# A helical minibinder against a ribosomal RNA adenine methylase domain

A surface that mixes aromatic rings, arginines and exposed backbone poses a chemical problem: a binder must cover the nonpolar groups without leaving the polar ones cut off from both water and bonding partners. The target here, a ribosomal RNA adenine methylase transferase N-terminal domain-containing protein from Sphingosinicellaceae, presents such a surface to a three-helix minibinder of 63 residues.

Target sequence: MTVQRGRPRLLFARNFFANPRGVGSVIPSSRRLTQRMMAAVDWTTARTIVEYGPGTGVVTRAVLARMAPEARLFAFETNSEFVAYLQRSIADPRLTVIDGSAETVAAVLAAAGLASCDAAVSSLPFSIMPTRVRLRIVAATAAVLVPGAPFVGYQYSTRWVRELRRAFDHVTVRFEPRNWPPAFVFVARREG

Starting binder sequence: GLEDLTKEEFTKLYKDTSDEFDDHNDEMSGEEFDAVGGALIEFIIYMVENGTLEEFADVVKQL

Predicted starting complex, target first:
């Protein structure tokens, strides 16, 4: 066991500098960016929410603060240090941390007796992920989202927006200049 | 490059480029989208590699 388990800023810094050219690496989001993402979801109706790449849980906590008491959050994380950190630091029974790829979202929901989700929230670094994995996650998300429900996320690149537009009927992209670092925010929705 | 701009010039260019993207990206050709989005990506890279949180806070105050 290492002292680093309680140090989310150190863990973030290490991952960020490992690929300085890949601005899409997992990083903690600012309050401004998180608020913009949360505004995309209808919290009065959302009951099943999935989150991809929660990292140290900045967005996770924002989702939990907005969710109804009866809602469920499934957070998919492949980094075992982040999984352990989230499980240790967030004691909320509505949260299930999935140690696994977001590619498995449909299977995970099915195992919980659910056919769909009402929102998907992503902090994944799509721009630096292998194309095959990215396309599988995008397709799996489109398949489980209730029509009209948002897939919302942020990125530091625009090159994969065309892939989103092929999988979703409505995609808006905005730039958040007041985030550190600044980021693009997407909201993608399917029609029925 | 961006390193040659005064703070005021940097802030204006950053704001103008950000506004152009948000105001027009739904109407842009693929080439225009890539060009304006690419310019914003250059700002992101520059800030991450060369900026400080204090300098960034000053820029944000002017937006």
């Amino acid at each position: 066991m290492t002292v680093q388990r309680g140090r989310p800023r150190l863990l973030f810094a290490r991952n960020f500098f490992a690929n300085p050219r890949g601005v899409g690496s997992v990083i903690p989001s600012s309050r401004r960016l998180t608020q913009r993402m949360m505004a995309a979801v209808d919290w009065t109706t959302a009951r099943t929410i999935v989150e991809y790449g929660p990292g140290t849980g900045v967005v996770t906590r924002a989702v939990l603060a907005r969710m109804a008491p009866e809602a469920r959050l499934f957070a998919f994380e492949t980094n075992s240090e982040f999984v352990a950190y989230l499980q240790r630091s967030i004691a909320d029974p509505r949260l299930t941390v999935i140690d696994g790829s977001a590619e498995t979202v449909a299977a995970v929901l099915a195992a919980a007796g659910l056919a769909s989700c009402d929102a998907a929230v992503s902090s994944l670094p799509f721009s630096i992920m292998p194309t095959r994995v990215r396309l599988r996650i995008v397709a799996a998300t489109a398949a489980v989202l209730v029509p009209g429900a948002p897939f919302v996320g942020y990125q530091y690149s625009t090159r994969w927006v065309r892939e989103l537009r092929r999988a979703f009927d409505h995609v808006t992209v905005r730039f958040e200049p007041r985030n550190w670092p600044p980021a693009f925010v997407f909201v993608a929705r399917r029609e029925g | 490059g961006l390193e040659d701009l005064t703070k005021e010039e940097f802030t204006k260019l950053y704001k103008d480029t950000s506004d152009e993207f948000d105001d027009h990206n739904d109407e842009m050709s693929g080439e225009e989208f890539d060009a304006v989005g690419g310019a914003l990506i250059e700002f992101i890279i520059y800030m991450v590699e060369n900026g400080t949180l204090e300098e960034f806070a000053d820029v944000v105050k002017q937006l």

All structures and binding outcomes here are computational estimates, and none has been measured. Each round applies one or more swaps to the baseline, meaning the best design so far, and is judged against it. Swap positions always refer to the binder.

## Helix 1 and the target strand

Round 1 swaps S to F at position 18, F to L at position 21 and D to W at position 22. In the presence of these swaps, predicted binding appears greatly diminished. In the baseline, binder S18 rests on target F175, binder F21 lies across target V173, R174, F175 and F184, and binder D22 hydrogen-bonds to the backbone of target F175. The variant cannot be placed reliably on the target, so the loss cannot be traced to one swap. The starting design is kept.

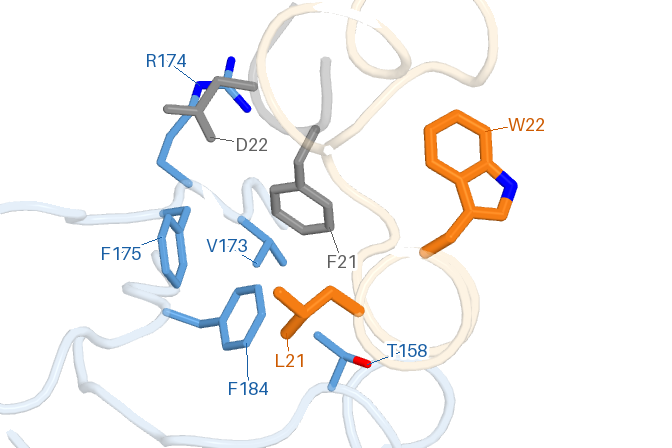
F to L at position 21 and D to W at position 22 are laid onto the earlier pose, with old side chains gray, new ones orange and target T158, V173, R174, F175 and F184 blue. The close-ups each come from a single predicted structure, whose polar contacts are dashed; the discussion ignores those that don't recur across predictions.

Round 2 swaps D to N at position 22. The short version of the prediction: likely much better binding. Both side chains touch target R174 and hydrogen-bond to the backbone of target F175, but asparagine also packs against F175. A neutral amide can donate hydrogen bonds and is cheaper to bury than a carboxylate, which may explain its advantage even beside an arginine. Binder N22 enters the baseline.

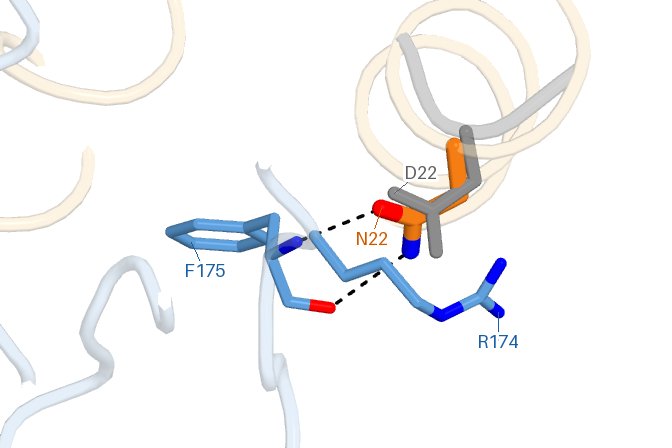
D to N at position 22 is shown beside target R174 and F175, with the old binder laid onto the new pose.

Round 3 swaps Y to Q at position 14, L to F at position 40 and L to A at position 63. The computed effect on binding, judged against the baseline, is a large reduction. Beforehand, binder Y14 contacts target F175 and P177, binder L40 meets target F175 and F184, and binder L63 lies against target P177 and R178. No dependable arrangement emerges for the variant, and it is dropped. Lost packing at positions 14 and 63 or crowding at position 40 could each contribute.

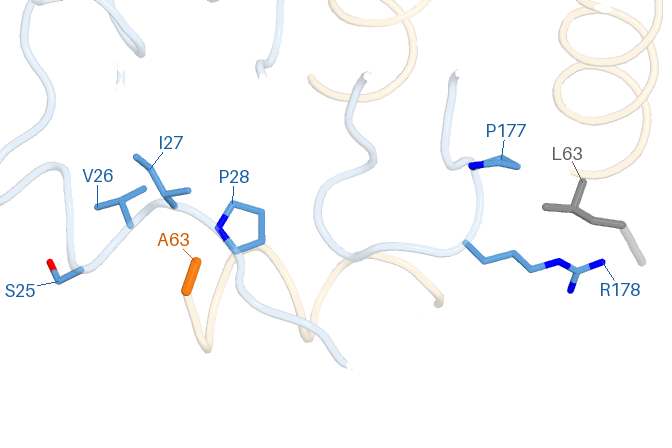
L to A at position 63 is laid onto the earlier pose, near target P177, R178 and S25 through P28.

## Helix 2 and its surroundings

Round 4 swaps I to E at position 41. With this swap, the binder is expected to bind more tightly. Isoleucine packs against target S157 and F184. Glutamate gives up the F184 contact but hydrogen-bonds to S157 and forms salt bridges with target R9 and R159. This patch seems to suit a long side chain with a polar tip, and binder E41 is carried forward.

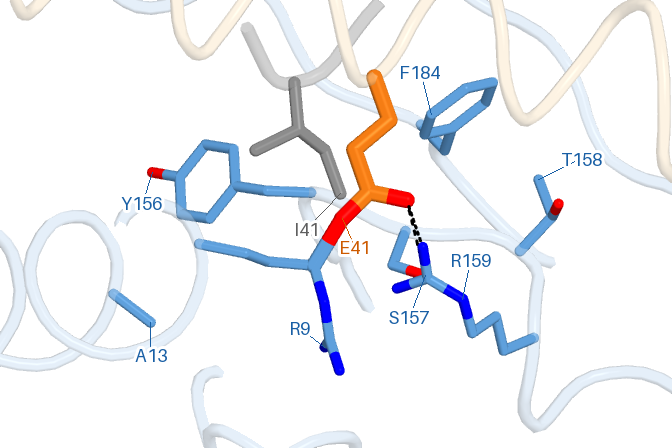
I to E at position 41 is shown with target R9, S157, R159 and F184.

Round 5 swaps E to Q at position 49. In its presence, modelled binding appears unaffected. Neither side chain makes a lasting contact with the target, so removing the charge plausibly matters little. Binder I44 loses its contact with target F12 at no evident cost, and the baseline stands.

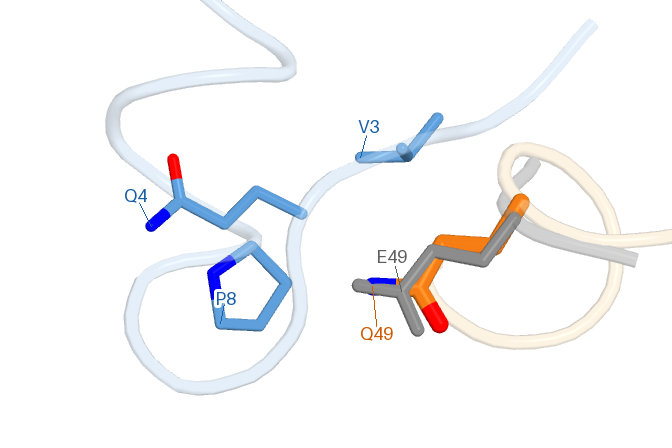
E to Q at position 49 is shown with target V3, Q4 and P8.

Round 6 swaps E to D at position 41. In short, the prediction is worse binding. Aspartate keeps the hydrogen bond to target S157 and the salt bridge with target R159, and adds a bond to the backbone of target T158, but it no longer reaches target R9. Since the charge is the same, the shorter side chain is the likely cause. Glutamate stays.

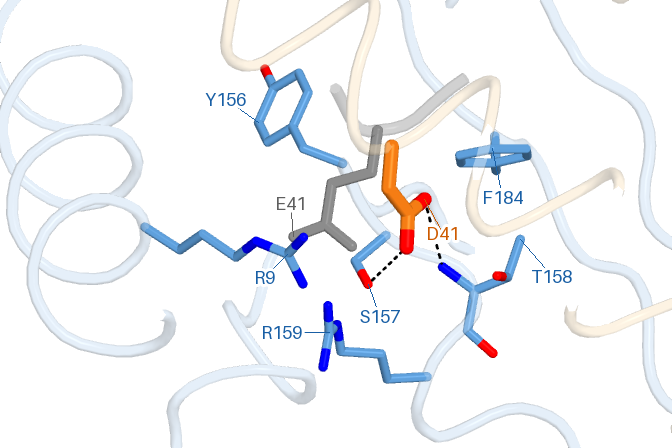
E to D at position 41 is shown with target R9, S157, T158 and R159.

## The target strand and the adjoining loop

Round 7 swaps N to L at position 22. The predicted effect on binding is a large reduction. Leucine still touches target F175, but its side chain cannot hydrogen-bond to the backbone, and the contact with target R174 disappears. The binder shifts, its I44 leaving target F12 and F175 and its V48 leaving target W180. Leucine and asparagine are similar in shape, which suggests that the amide helps hold the helix in register. Asparagine is retained.

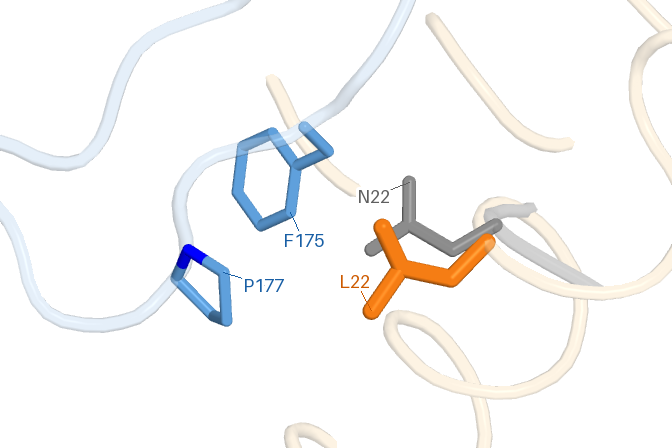
N to L at position 22 is shown near target F175 and P177, with the old binder laid onto the new pose.

Round 8 swaps V to F at position 60. With phenylalanine, the binder is expected to bind about as tightly. The ring keeps valine's contact with target R178 and also reaches target W180. Meanwhile, binder I44, V48 and F56 lose contacts with target F12, W180 and R178, respectively. Gains and losses may cancel, and the swap is not adopted.

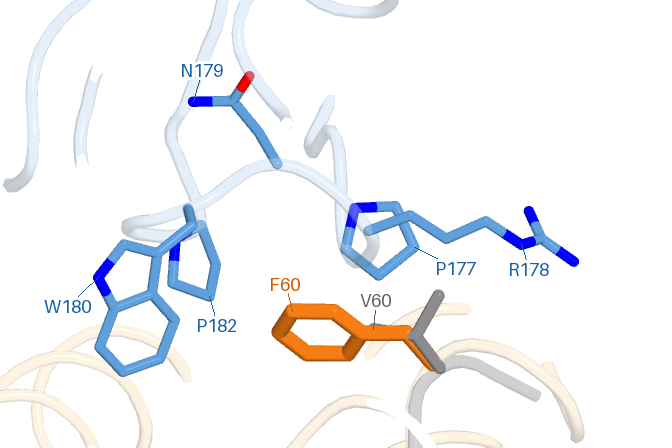
V to F at position 60 is shown with target P177 through W180 and P182.

Round 9 swaps F to A at position 21, E to F at position 31 and E to L at position 49. In their presence, computed binding appears sharply diminished. Alanine loses all of the ring's contacts with target T158, V173, R174, F175 and F184. Position 31 stays clear of the target, and binder L49 only grazes target R9 and F12. New hydrogen bonds from binder N25 and E41 do not make up the difference. The missing ring is the likeliest cause, although it is not tested alone, and all three swaps are discarded.

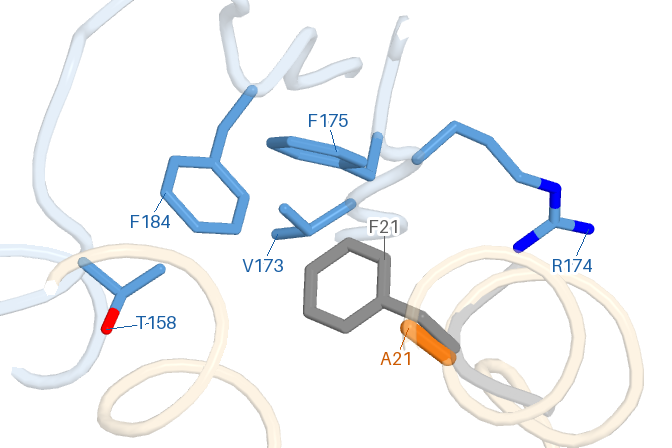
F to A at position 21 is shown with target T158, V173, R174, F175 and F184.

Round 10 swaps D to E at position 34, V to A at position 48 and E to K at position 49. The short version: binding is predicted to weaken. Position 34 keeps its salt bridge with target R162, and position 49 still has no regular partner. Binder A48 retains target F12 but loses target W180, while binder M47 parts from target P182. Thinner packing may be responsible, or added positive charge facing an arginine-rich target. The baseline is unchanged.

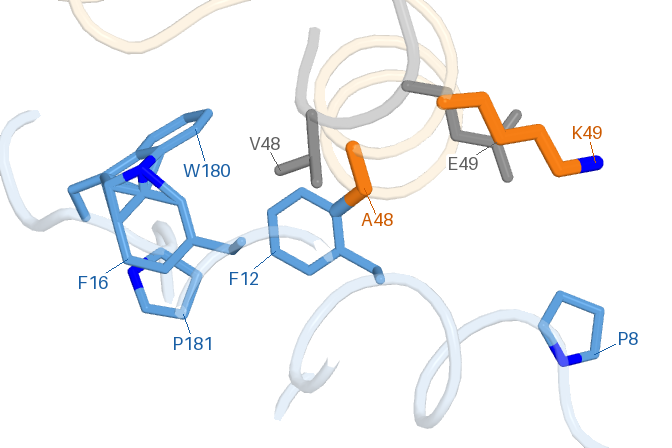
V to A at position 48 and E to K at position 49 are shown with target P8, F12, F16, W180 and P181.

Round 11 swaps S to A at position 18. The modelled effect on binding, relative to the baseline, is neutral. Both small side chains sit against target F175, suggesting that the hydroxyl contributes little. Serine remains.

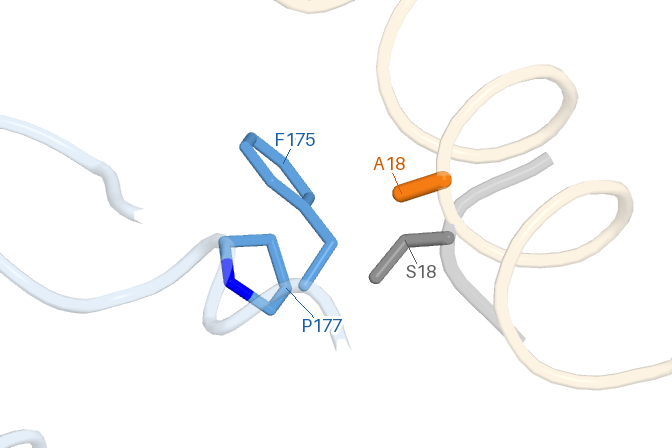
S to A at position 18 is shown with target F175 and P177.

Round 12 swaps Y to M at position 14. With methionine, the binder is expected to bind far less tightly. Tyrosine packs against target F175 and P177 and hydrogen-bonds to the P177 backbone, whereas methionine touches target F175 and P182 without that bond. The binder moves: its I44 gains target P181, but its V48 loses target W180 and its F56 loses target R178 and N179. The rigid ring and its hydroxyl probably help position the binder on this loop, and tyrosine is kept.

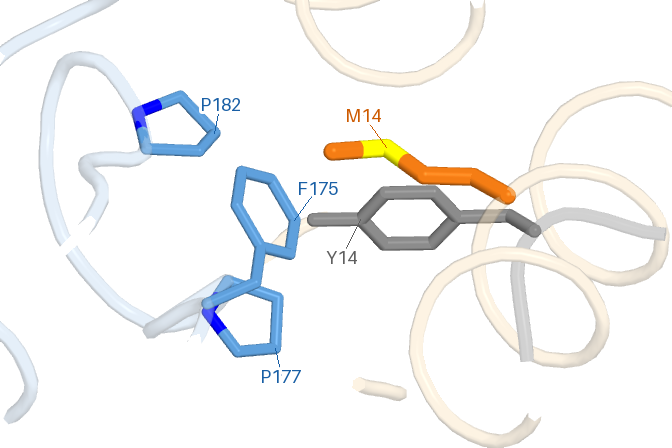
Y to M at position 14 is shown with target F175, P177 and P182.

Round 13 swaps L to W at position 63. In the presence of tryptophan, predicted binding appears essentially unaffected. Either terminal residue lies against target P177 and R178, although the variant lacks the hydrogen bond from the binder's backbone to R178. Elsewhere, binder S18 gains target P177, while binder I44 and V48 lose target F12 and W180, respectively. The extra bulk offers no apparent benefit, and leucine stays.

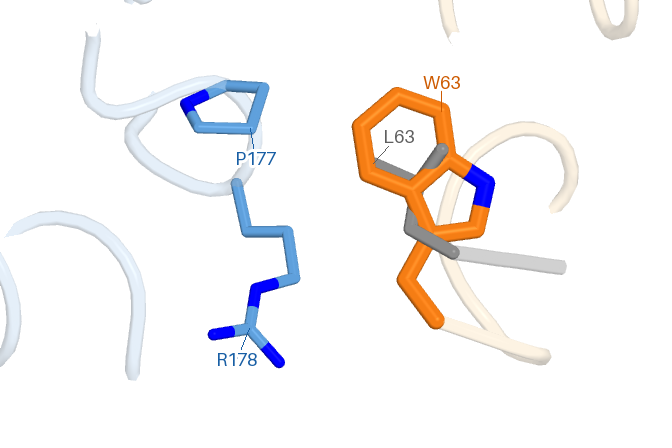
L to W at position 63 is shown with target P177 and R178.

## The flanks of the interface

Round 14 swaps D to E at position 26, G to D at position 30 and G to F at position 51. In brief, the prediction is better binding. None of the replaced residues engages the target consistently in the baseline. Afterwards, binder E26 brushes target V171 and T172, binder D30 forms a salt bridge with target R162, and binder F51 remains out of contact. The new charge pair is one possible explanation, but no swap is isolated. All three join the baseline.

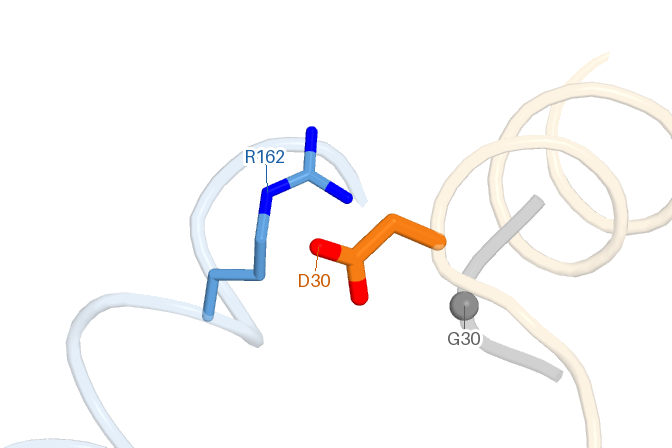
G to D at position 30 is shown with target R162.

Round 15 swaps D to L at position 34, E to Y at position 41 and V to M at position 48. The computed effect on binding is neutral. Positions 34 and 41 lose their salt bridges with target R162 and R159, though tyrosine still touches target S157. Binder M48 keeps target W180 and P181 and trades target F12 and F16 for F17. Binder F33 and M47 gain contacts with target R165 and P182, respectively. New packing may offset the lost charge pairs, and the swaps are not carried forward.

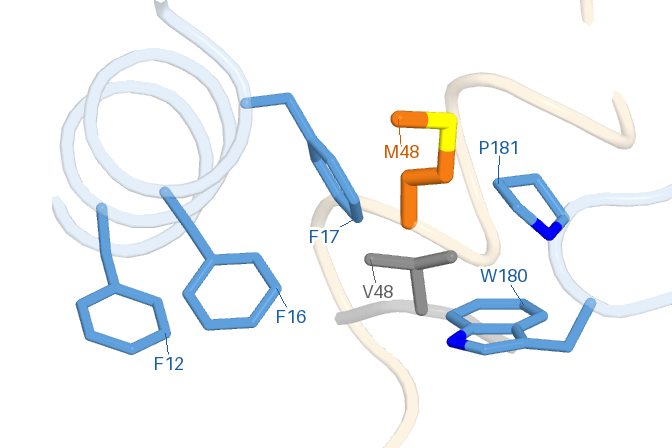
V to M at position 48 is shown with target F12, F16, F17, W180 and P181.

Round 16 swaps L to G at position 53. With glycine, the binder is expected to bind about as tightly. Leucine's contact with target W180 vanishes, as does the salt bridge between binder D30 and target R162, while binder M47 gains target P182. The contacts do not explain this tolerance, which also cautions against crediting round 14 to that salt bridge alone. Leucine is retained.

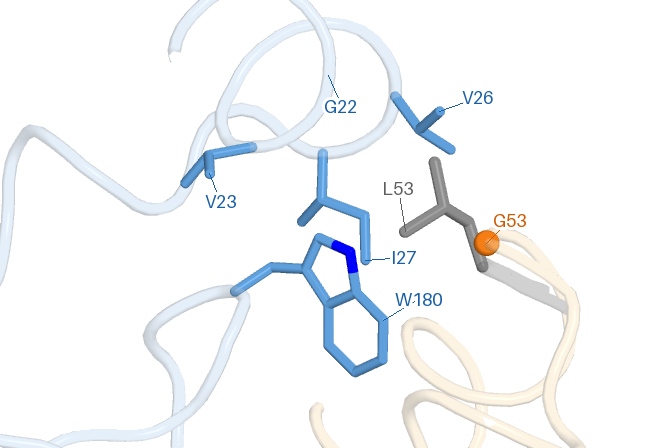
L to G at position 53 is shown with target G22, V23, V26, I27 and W180.

## The whole interface

The best design is that of round 14, which is predicted to bind far better than the start. It carries D to N at position 22, D to E at position 26, G to D at position 30, I to E at position 41 and G to F at position 51.

Final binder sequence: GLEDLTKEEFTKLYKDTSDEFNDHNEEMSDEEFDAVGGALEEFIIYMVENFTLEEFADVVKQL

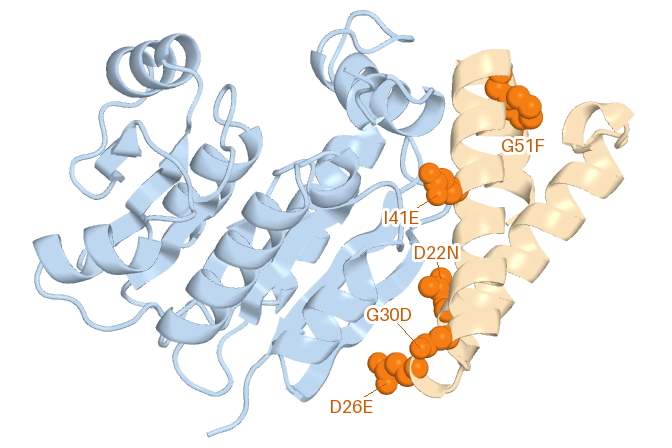
The final complex is shown with the target pale blue, the binder pale orange and the side chains that differ from the start as orange spheres.

The predictions favor a binder whose first helix both covers the surface around target F175 and hydrogen-bonds to its backbone. That means tyrosine at position 14, asparagine at position 22 and, on less direct evidence, phenylalanine at position 21. Serine or alanine serves at position 18. On helix 2, they favor glutamate over isoleucine or aspartate at position 41, beside target S157 and R159. Acids at positions 30 and 34 pair with target R162, though neither bridge appears indispensable. Nonpolar binder residues L40, I44, M47, V48 and F56 cover the target's aromatic rings and prolines, while positions 49, 53, 60 and 63 tolerate the single swaps tried.

The predictions argue against aspartate or leucine at position 22, methionine at position 14 and a shortened acid at position 41. Smaller side chains at positions 21 and 48 also look unfavorable, although they are seen only in combination with other swaps.